# Mutating a minibinder against a Phytoplasma DUF4065 domain-containing protein

Target, the Phytoplasma DUF4065 domain-containing protein: MTNNNPTHHAPAEKTTTNIFDLANYIITVSYQQKHEINHTKLQNLLYYAQAYHLIQNNHQPLFEEPIEAWPNCPLIPDLYFEIRKYPLQKLPLLPQATNNPLSKEQQKTLDFIINQFKHKTPKELNRQVCQEDPWEDRFGNYDISLNRITNQDLIDYFTPRFPRYFY

Starting minibinder: SPLVERLKDKVEFLLEQVKGANIDPELIERLKEVLEAVQSTDESNVETFKFLQKELYDAMKDIIAELEENQ

In silico complex, binder last:
């Protein structure tokens, strides 16, 4: 693939940010703005952030780490195995973050999602997520290799429902 | 086995989520029994292992259903 115009930017290279950079942004903003946040709400916010980002950014994902349908939670295992090392009452900043700056589009997505759900308790938001097809369809599948909630699952469910969730 | 470890992680996650929720002890006992059967079954026994995975997921779904009713 070649650029036909020297000043035209190629598609952005893969960001060097990881799931922990995104998690730490949510944790920091939530604490600064005094929004309720815990281990479960963090996972739910990242789940909605991925859906929002895919739809608003030409199906480009916010993050590459897989989301899986776990019992009663869509959950990012790469994040979970690190945060579970802390007591449930503590959600500190996670040291695995690269601390590279987020892109403007990443920040725009996270800011929108944090604000959209700022008044939902962790229990309220998690109950909402577990009533949606992406989690229900994948958790209901007894083949554990099929428990991944894919980017396409999110696009299919949330695109026709976008104004209901994201306003 | 990585697969069995992932199933155990999911069960432990659910058990942590329901601490203090007054879930029927028989449902908890059933979940633990099925997990033990999964852990003692060779994965190369494909049909038995698939059956036990289904039984494990059904046991977890029963607990999730009771948790939702208690809300």
């Amino acid at each position: 693939m070649t650029n036909n115009n020297p000043t035209h930017h190629a598609p952005a290279e893969k960001t060097t940010t990881n799931i922990f950079d995104l998690a730490n942004y949510i944790i920091t903003v939530s604490y600064q703005q005094k929004h309720e946040i815990n281990h479960t709400k963090l996972q739910n916010l990242l789940y909605y952030a991925q859906a929002y980002h895919l739809i608003q950014n030409n199906h480009q994902p916010l993050f590459e780490e897989p989301i899986e349908a776990w019992p009663n939670c869509p959950l990012i295992p790469d994040l979970y195995f690190e945060i579970r090392k802390y007591p449930l009452q503590k959600l500190p900043l996670l040291p695995q973050a690269t601390n590279n700056p987020l892109s403007k589009e990443q920040q725009k997505t996270l800011d929108f999602i944090i604000n959209q759900f700022k008044h939902k308790t962790p229990k309220e938001l998690n109950r909402q997520v577990c009533q949606e097809d992406p989690w229900e369809d994948r958790f209901g599948n007894y083949d554990i290799s099929l428990n991944r909630i894919t980017n396409q699952d999110l696009i299919d469910y949330f695109t026709p429902r976008f104004p209901r969730y994201f306003y | 086995s990585p697969l069995v470890e992932r199933l155990k992680d999911k069960v432990e996650f659910l058990l942590e989520q329901v601490k203090g929720a007054n879930i029927d002890p028989e449902l908890i006992e059933r979940l633990k029994e099925v997990l033990e059967a999964v852990q003692s079954t060779d994965e190369s026994n494909v049909e038995t292992f698939k059956f036990l995975q289904k039984e494990l997921y059904d046991a977890m779904k029963d607990i999730i259903a009771e948790l939702e009713e208690n809300q």

All structures and binding outcomes here come from computation, and none has been measured.

## p.Leu3Gln and p.Phe13Pro

Problem: In the binder's first helix, Leu3 touches target Ile144, and Phe13 rests on target Trp70, Pro71, Cys73, Leu75 and Tyr80. How does a Gln3/Pro13 mutant compare with the starting baseline?

Solution: Predicted affinity falls sharply, and no reliable binding pose emerges. Both mutations remove hydrophobic packing, and proline probably disrupts the helix.

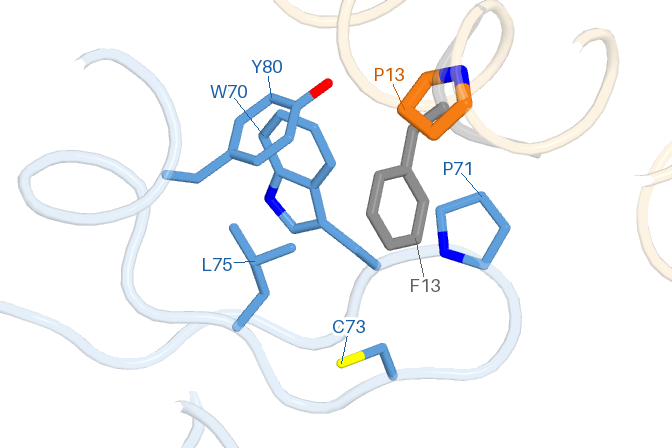
p.Phe13Pro overlaid on the baseline pose near target Trp70 and Tyr80, with the old side chain gray, the new orange and target residues blue. The close-ups each come from a single predicted structure, whose polar contacts are dashed; the description keeps to bonds found in a majority of the models.

## p.Asp9Phe and p.Met60Phe

Problem: Binder Asp9 lies against target Trp70 and Phe81, while Met60, in the third helix, meets target Pro71. What if both become phenylalanine?

Solution: The calculation favors this mutant, which becomes the baseline. Phe9 adds target Arg84, now also salt-bridged to binder Glu12, and Phe60 adds target Phe139. Either ring may help by covering more nonpolar surface.

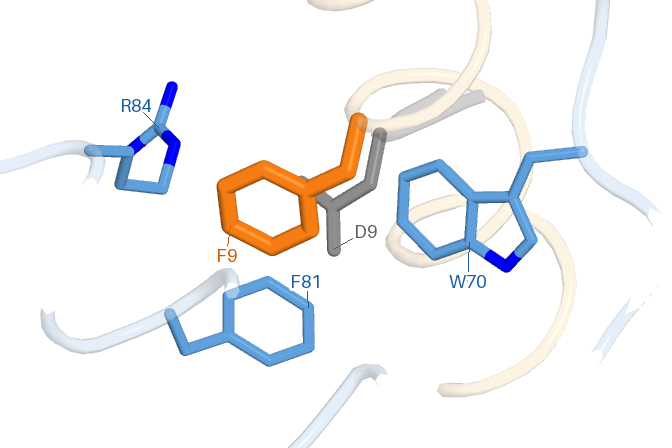
p.Asp9Phe beside target Trp70, Phe81 and Arg84.

## p.Lys54Arg, p.Phe60Met and p.Lys61Phe

Problem: Binder Lys54 touches target Tyr142, Phe60 touches target Pro71 and Phe139, and Lys61 also meets Phe139. How do arginine, methionine and phenylalanine fare, respectively?

Solution: They are predicted to destabilize the complex greatly. Each keeps its partners, and although binder Gln17 loses a hydrogen bond to target Thr40, the contacts hardly explain so large a drop.

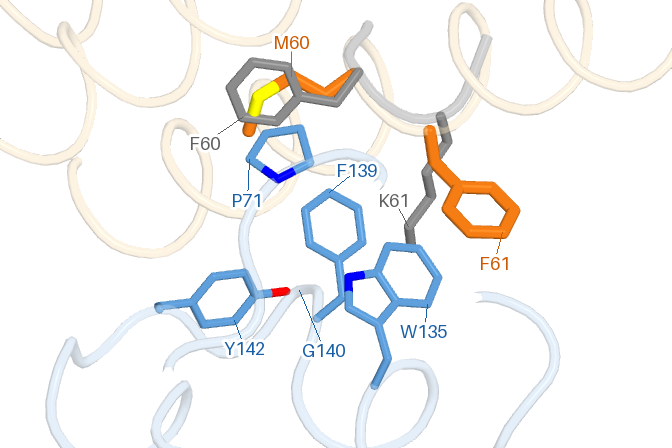
p.Lys61Phe and p.Phe60Met near target Pro71 and Phe139.

## p.Arg6His, p.Lys10Glu and p.Glu12Asp

Problem: Binder Arg6 and Glu12 form salt bridges with target Glu68 and Arg84, respectively. Binder Lys10 contacts target Trp70, Pro71 and Ile144 and hydrogen-bonds to Asn147. What follows from His6, Glu10 and Asp12?

Solution: The calculation strongly disfavors them. The pose shifts, both bridges disappear, and Glu10 loses target Ile144 and Asn147. Shorter side chains probably cannot span the bridges, and an acid may suit this nonpolar patch poorly.

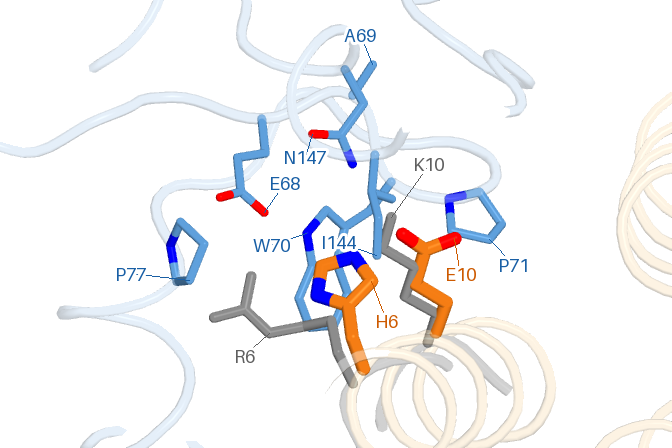
p.Lys10Glu and p.Arg6His near target Glu68, Trp70 and Ile144.

## p.Arg6Lys, p.Lys10Tyr and p.Phe13Ser

Problem: Binder Arg6, Lys10 and Phe13 all lean on target Trp70. Can lysine, tyrosine and serine take their respective places?

Solution: Predicted affinity drops steeply. Lys6 still pairs with target Glu68, but the binder shifts, and Ser13 leaves target Trp70, Cys73, Leu75 and Tyr80. Losing the ring at 13 while adding bulk at 10 plausibly unseats the helix.

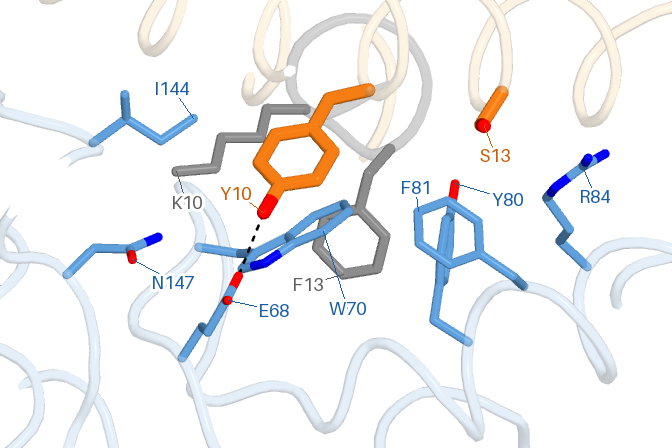
p.Lys10Tyr and p.Phe13Ser near target Trp70, Tyr80 and Phe81.

## p.Lys10Asp and p.Glu68Ser

Problem: Binder Lys10 spans target Trp70, Pro71, Ile144 and Asn147, and binder Glu68 pairs with target Arg127. What happens with aspartate at 10 and serine at 68?

Solution: The pair is predicted to be highly deleterious. Asp10 retains only target Pro71, and Ser68 forms no salt bridge. Aspartate is probably too short and polar for this site.

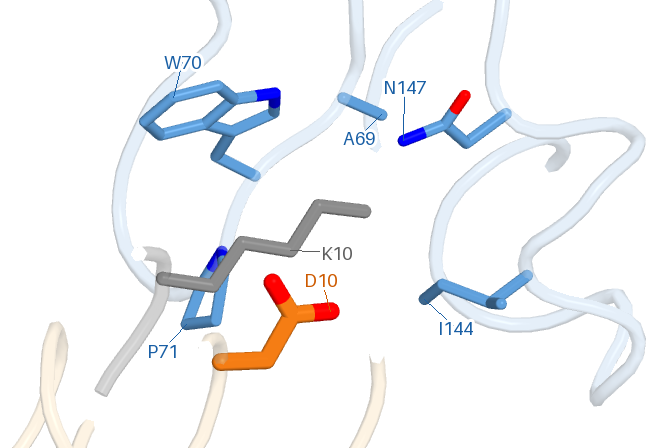
p.Lys10Asp beside target Trp70, Pro71 and Ile144.

## p.Phe9Tyr, p.Lys61Arg and p.Glu68Arg

Problem: Binder Phe9 covers target Trp70, Phe81 and Arg84, Lys61 touches target Phe139, and binder Glu68 bridges to target Arg127. What do Tyr9, Arg61 and Arg68 bring?

Solution: Predicted affinity rises, and all three are carried forward. Tyr9 keeps the same partners, and Arg61 only grazes the target. Arg68 hydrogen-bonds to target Asn72 and the Cys130 backbone, which may outweigh the lost bridge, though no mutation is tested alone.

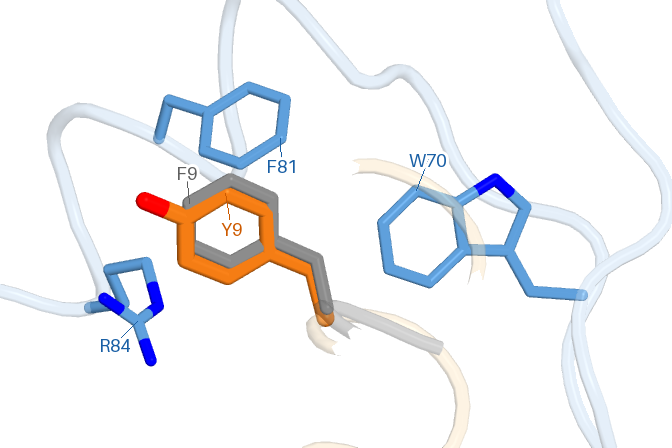
p.Phe9Tyr against target Trp70, Phe81 and Arg84.

## p.Glu12Ser, p.Phe13Glu and p.Tyr57Trp

Problem: Binder Glu12 pairs with target Arg84, Phe13 sits against target Trp70 and Tyr80, and Tyr57 contacts target Phe139, Tyr142 and Asn147. How does Ser12/Glu13/Trp57 compare?

Solution: It is heavily disfavored by the calculation, which cannot place it with confidence. A charge in the hydrophobic site of Phe13 is a likely cause, though the other mutations may contribute.

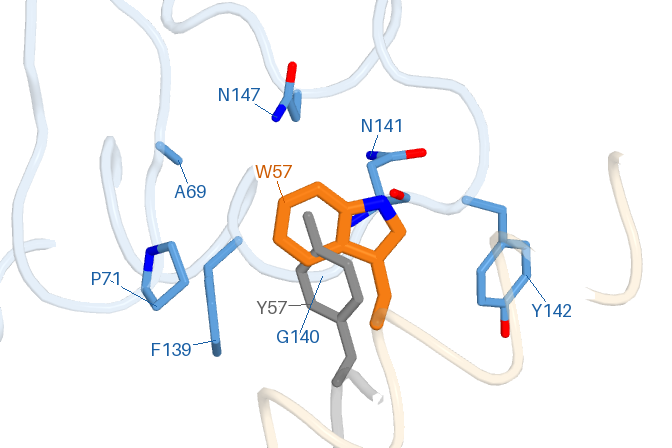
p.Tyr57Trp near target Phe139, Tyr142 and Asn147.

## p.Glu12Arg and p.Glu16Lys

Problem: Binder Glu12 bridges to target Arg84, and Glu16 brushes target Leu88. What if both charges are reversed?

Solution: Predicted affinity falls. Arg12 finds no lasting partner, and Lys16 only skims target Arg84 and Leu88. Repulsion from Arg84 probably replaces attraction.

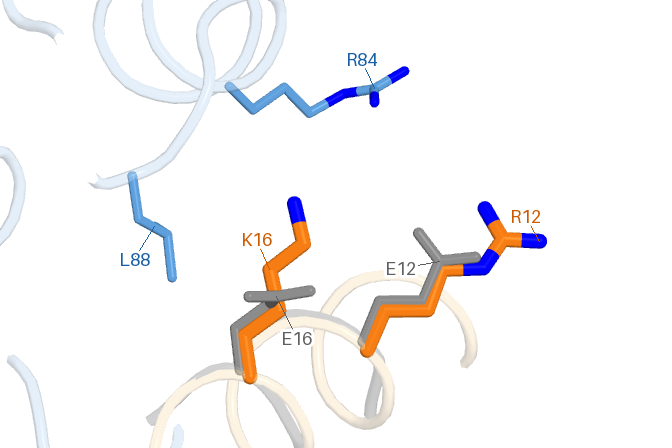
p.Glu12Arg and p.Glu16Lys near target Arg84 and Leu88.

## p.Lys10Met and p.Leu67Phe

Problem: Binder Lys10 touches target Trp70 and Pro71 and hydrogen-bonds to Asn147, while Leu67 grazes target Asn72. What do methionine at 10 and phenylalanine at 67 do?

Solution: They are predicted to stabilize the complex and join the baseline. Met10 trades the hydrogen bond for packing on target Ile144, and binder Asp58 gains a hydrogen bond to target Tyr142. Phe67 remains marginal, so the likelier contributor is an uncharged chain in the nonpolar site at 10.

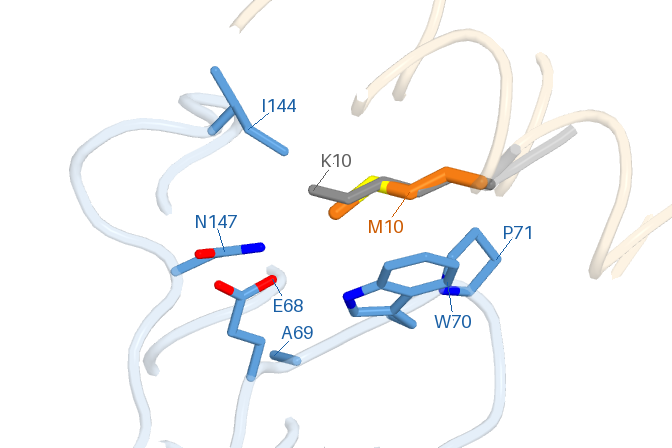
p.Lys10Met among target Trp70, Pro71 and Ile144.

## p.Tyr9Ala and p.Leu14Ile

Problem: Binder Tyr9 lies across target Trp70, Phe81 and Arg84, and Leu14 touches target Pro71. How do Ala9 and Ile14 fare?

Solution: They are predicted to be neutral, so the baseline stands. Ile14 keeps its partner, and Ala9 loses only target Arg84. A ring at 9 seems dispensable, hinting that Phe60 mattered more in the earlier paired gain.

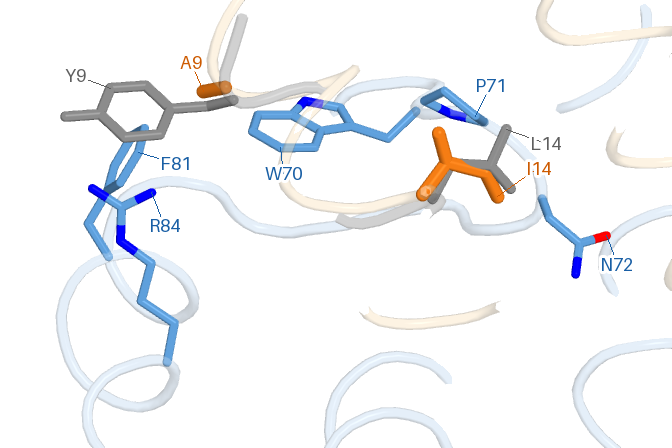
p.Tyr9Ala and p.Leu14Ile near target Trp70, Pro71 and Phe81.

## p.Glu5Lys, p.Tyr9Glu and p.Arg61Lys

Problem: Binder Glu5 has no stable partner, and Tyr9 covers target Trp70, Phe81 and Arg84. Binder Arg61 now bridges to target Glu136 and contacts Phe139 and Tyr142. What about Lys5, Glu9 and Lys61?

Solution: Predicted affinity barely moves, and none is kept. Lys5 stays free, Glu9 retains target Trp70 and Phe81, and Lys61 holds only target Tyr142. The bridge to Glu136 appears optional.

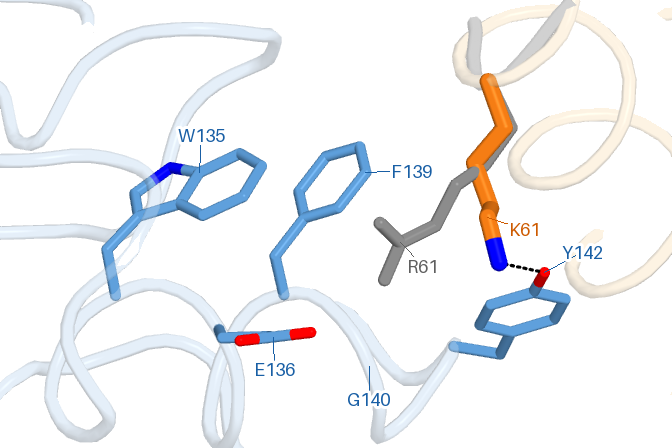
p.Arg61Lys near target Glu136, Phe139 and Tyr142.

## p.Tyr9Gln and p.Thr41Val

Problem: Binder Tyr9 sits on target Trp70, Phe81 and Arg84, whereas Thr41, in a binder loop, makes no lasting contact. Do Gln9 and Val41 matter?

Solution: The calculation shows no real preference, leaving the baseline unchanged. Gln9 still meets target Trp70 and Phe81, and Val41 stays free, again suggesting that position 9 is permissive.

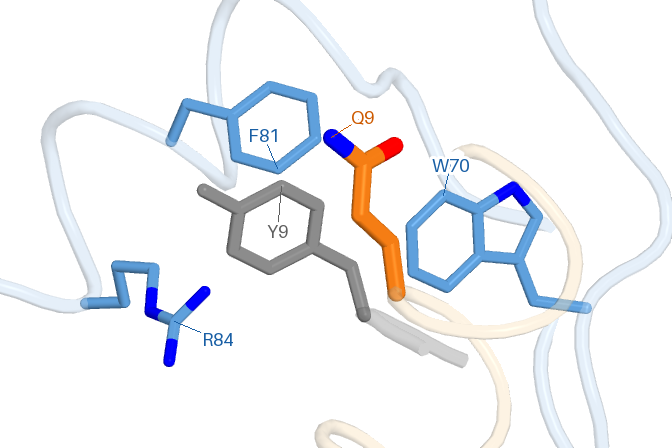
p.Tyr9Gln beside target Trp70, Phe81 and Arg84.

## p.Tyr9Phe, p.Tyr57Leu and p.Arg68Lys

Problem: Binder Tyr9 touches target Trp70, Phe81 and Arg84, Tyr57 rests on target Phe139 and Tyr142, and Arg68 hydrogen-bonds to target Asn72. How does Phe9/Leu57/Lys68 compare?

Solution: It is predicted to be deleterious. Phe9 keeps its contacts and Leu57 adds target Ile144, but Lys68 loses the hydrogen bond. Given the tolerance at 9, that loss or the missing ring at 57 is more likely responsible.

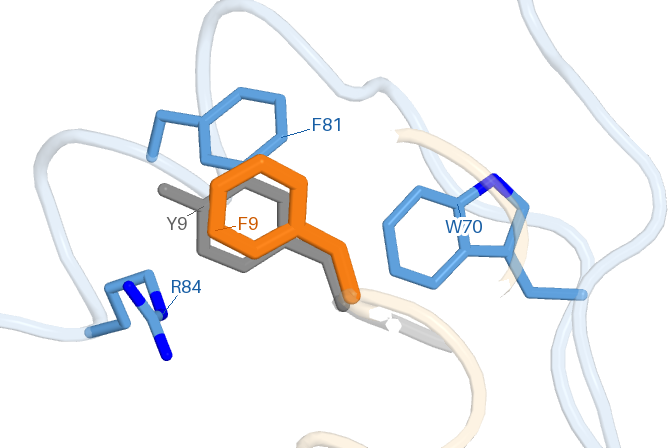
p.Tyr9Phe against target Trp70, Phe81 and Arg84.

## p.Phe13Tyr and p.Asp58Glu

Problem: Binder Phe13 nestles against target Trp70, Cys73, Leu75 and Tyr80, and Asp58 hydrogen-bonds to target Tyr142. What do Tyr13 and Glu58 change?

Solution: Predicted affinity holds steady, and the baseline remains. Tyr13 keeps every partner, while Glu58 touches target Tyr142 without the hydrogen bond. The aromatic ring seems to be what counts at 13.

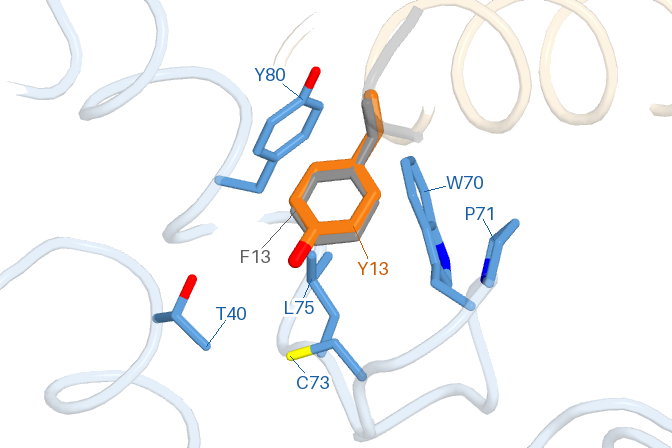
p.Phe13Tyr among target Trp70, Cys73, Leu75 and Tyr80.

## p.Gln17Arg and p.Phe67Arg

Problem: Binder Gln17 hydrogen-bonds to target Asn72, which binder Phe67 only brushes. What if both become arginine?

Solution: The mutant is predicted to destabilize the complex severely. Neither arginine finds a firm partner, binder Arg61 leaves target Tyr142, and binder Ile64 leaves target Pro71. Neutral mutants also lose the Gln17 bond, so disturbed third-helix packing is the likelier explanation.

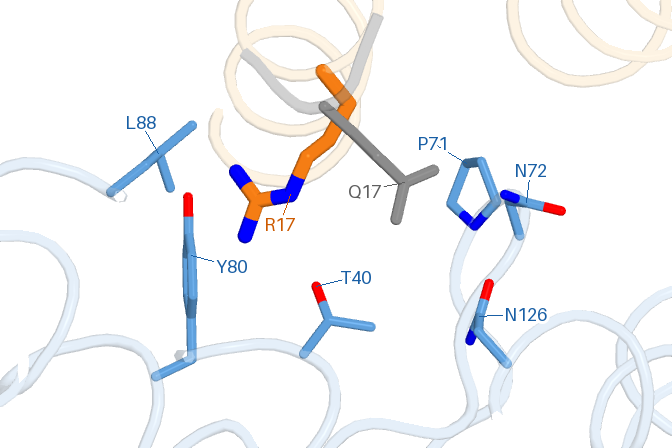
p.Gln17Arg near target Thr40, Asn72, Tyr80 and Leu88.

## p.Met10Leu and p.Arg61Thr

Problem: Binder Met10 contacts target Trp70, Pro71 and Ile144, and Arg61 engages target Glu136, Phe139 and Tyr142. How do Leu10 and Thr61 fare?

Solution: The pair is predicted to be neutral and is not adopted. Leu10 matches methionine's contacts, and Thr61 keeps just a hydrogen bond to target Tyr142. Either aliphatic chain apparently suits position 10.

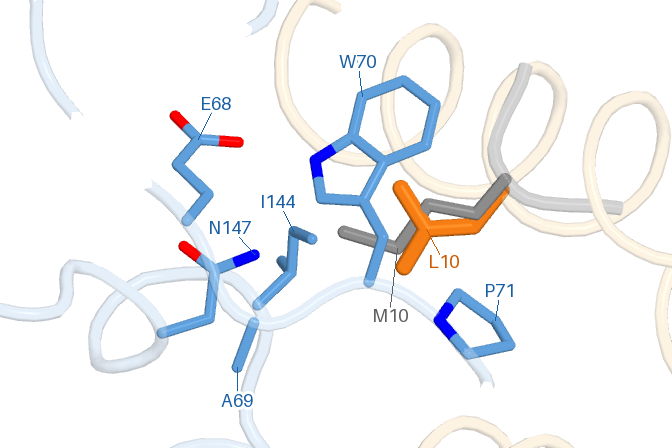
p.Met10Leu among target Trp70, Pro71 and Ile144.

## What the target wants

The best design carries p.Asp9Tyr, p.Lys10Met, p.Met60Phe, p.Lys61Arg, p.Leu67Phe and p.Glu68Arg. The calculation favors it strongly over the start and models its interface confidently.

Final sequence: SPLVERLKYMVEFLLEQVKGANIDPELIERLKEVLEAVQSTDESNVETFKFLQKELYDAFRDIIAEFRENQ

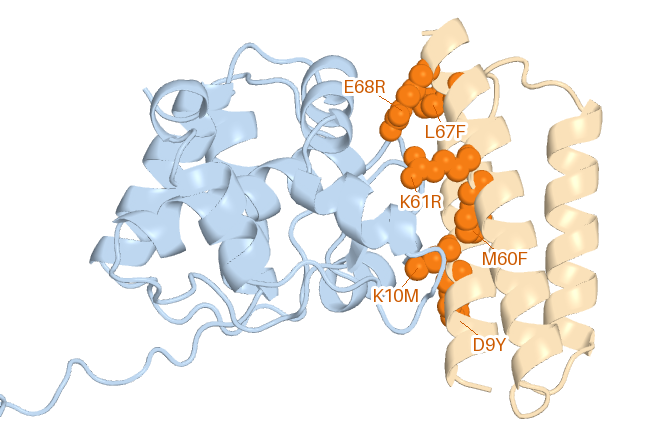
The final complex, with the target pale blue, the binder pale orange and side chains that differ from the start as orange spheres.

Because the mutations come in groups, preferences at single positions are inferences. In the binder's first helix, the predictions favor phenylalanine or tyrosine at 13 and methionine or leucine at 10, packed around target Trp70. Beside them, they favor keeping Arg6 and Glu12 opposite target Glu68 and Arg84. In the third helix, they favor aromatic residues at 57 and 60 against target Phe139, and arginine at 68 near target Asn72.

Binder position 9 accepts varied side chains, and 61 accepts arginine, lysine or threonine. The predictions argue against acids or tyrosine at 10, proline, serine or glutamate at 13, positive charges facing target Arg84, and arginines at 17 and 67 together.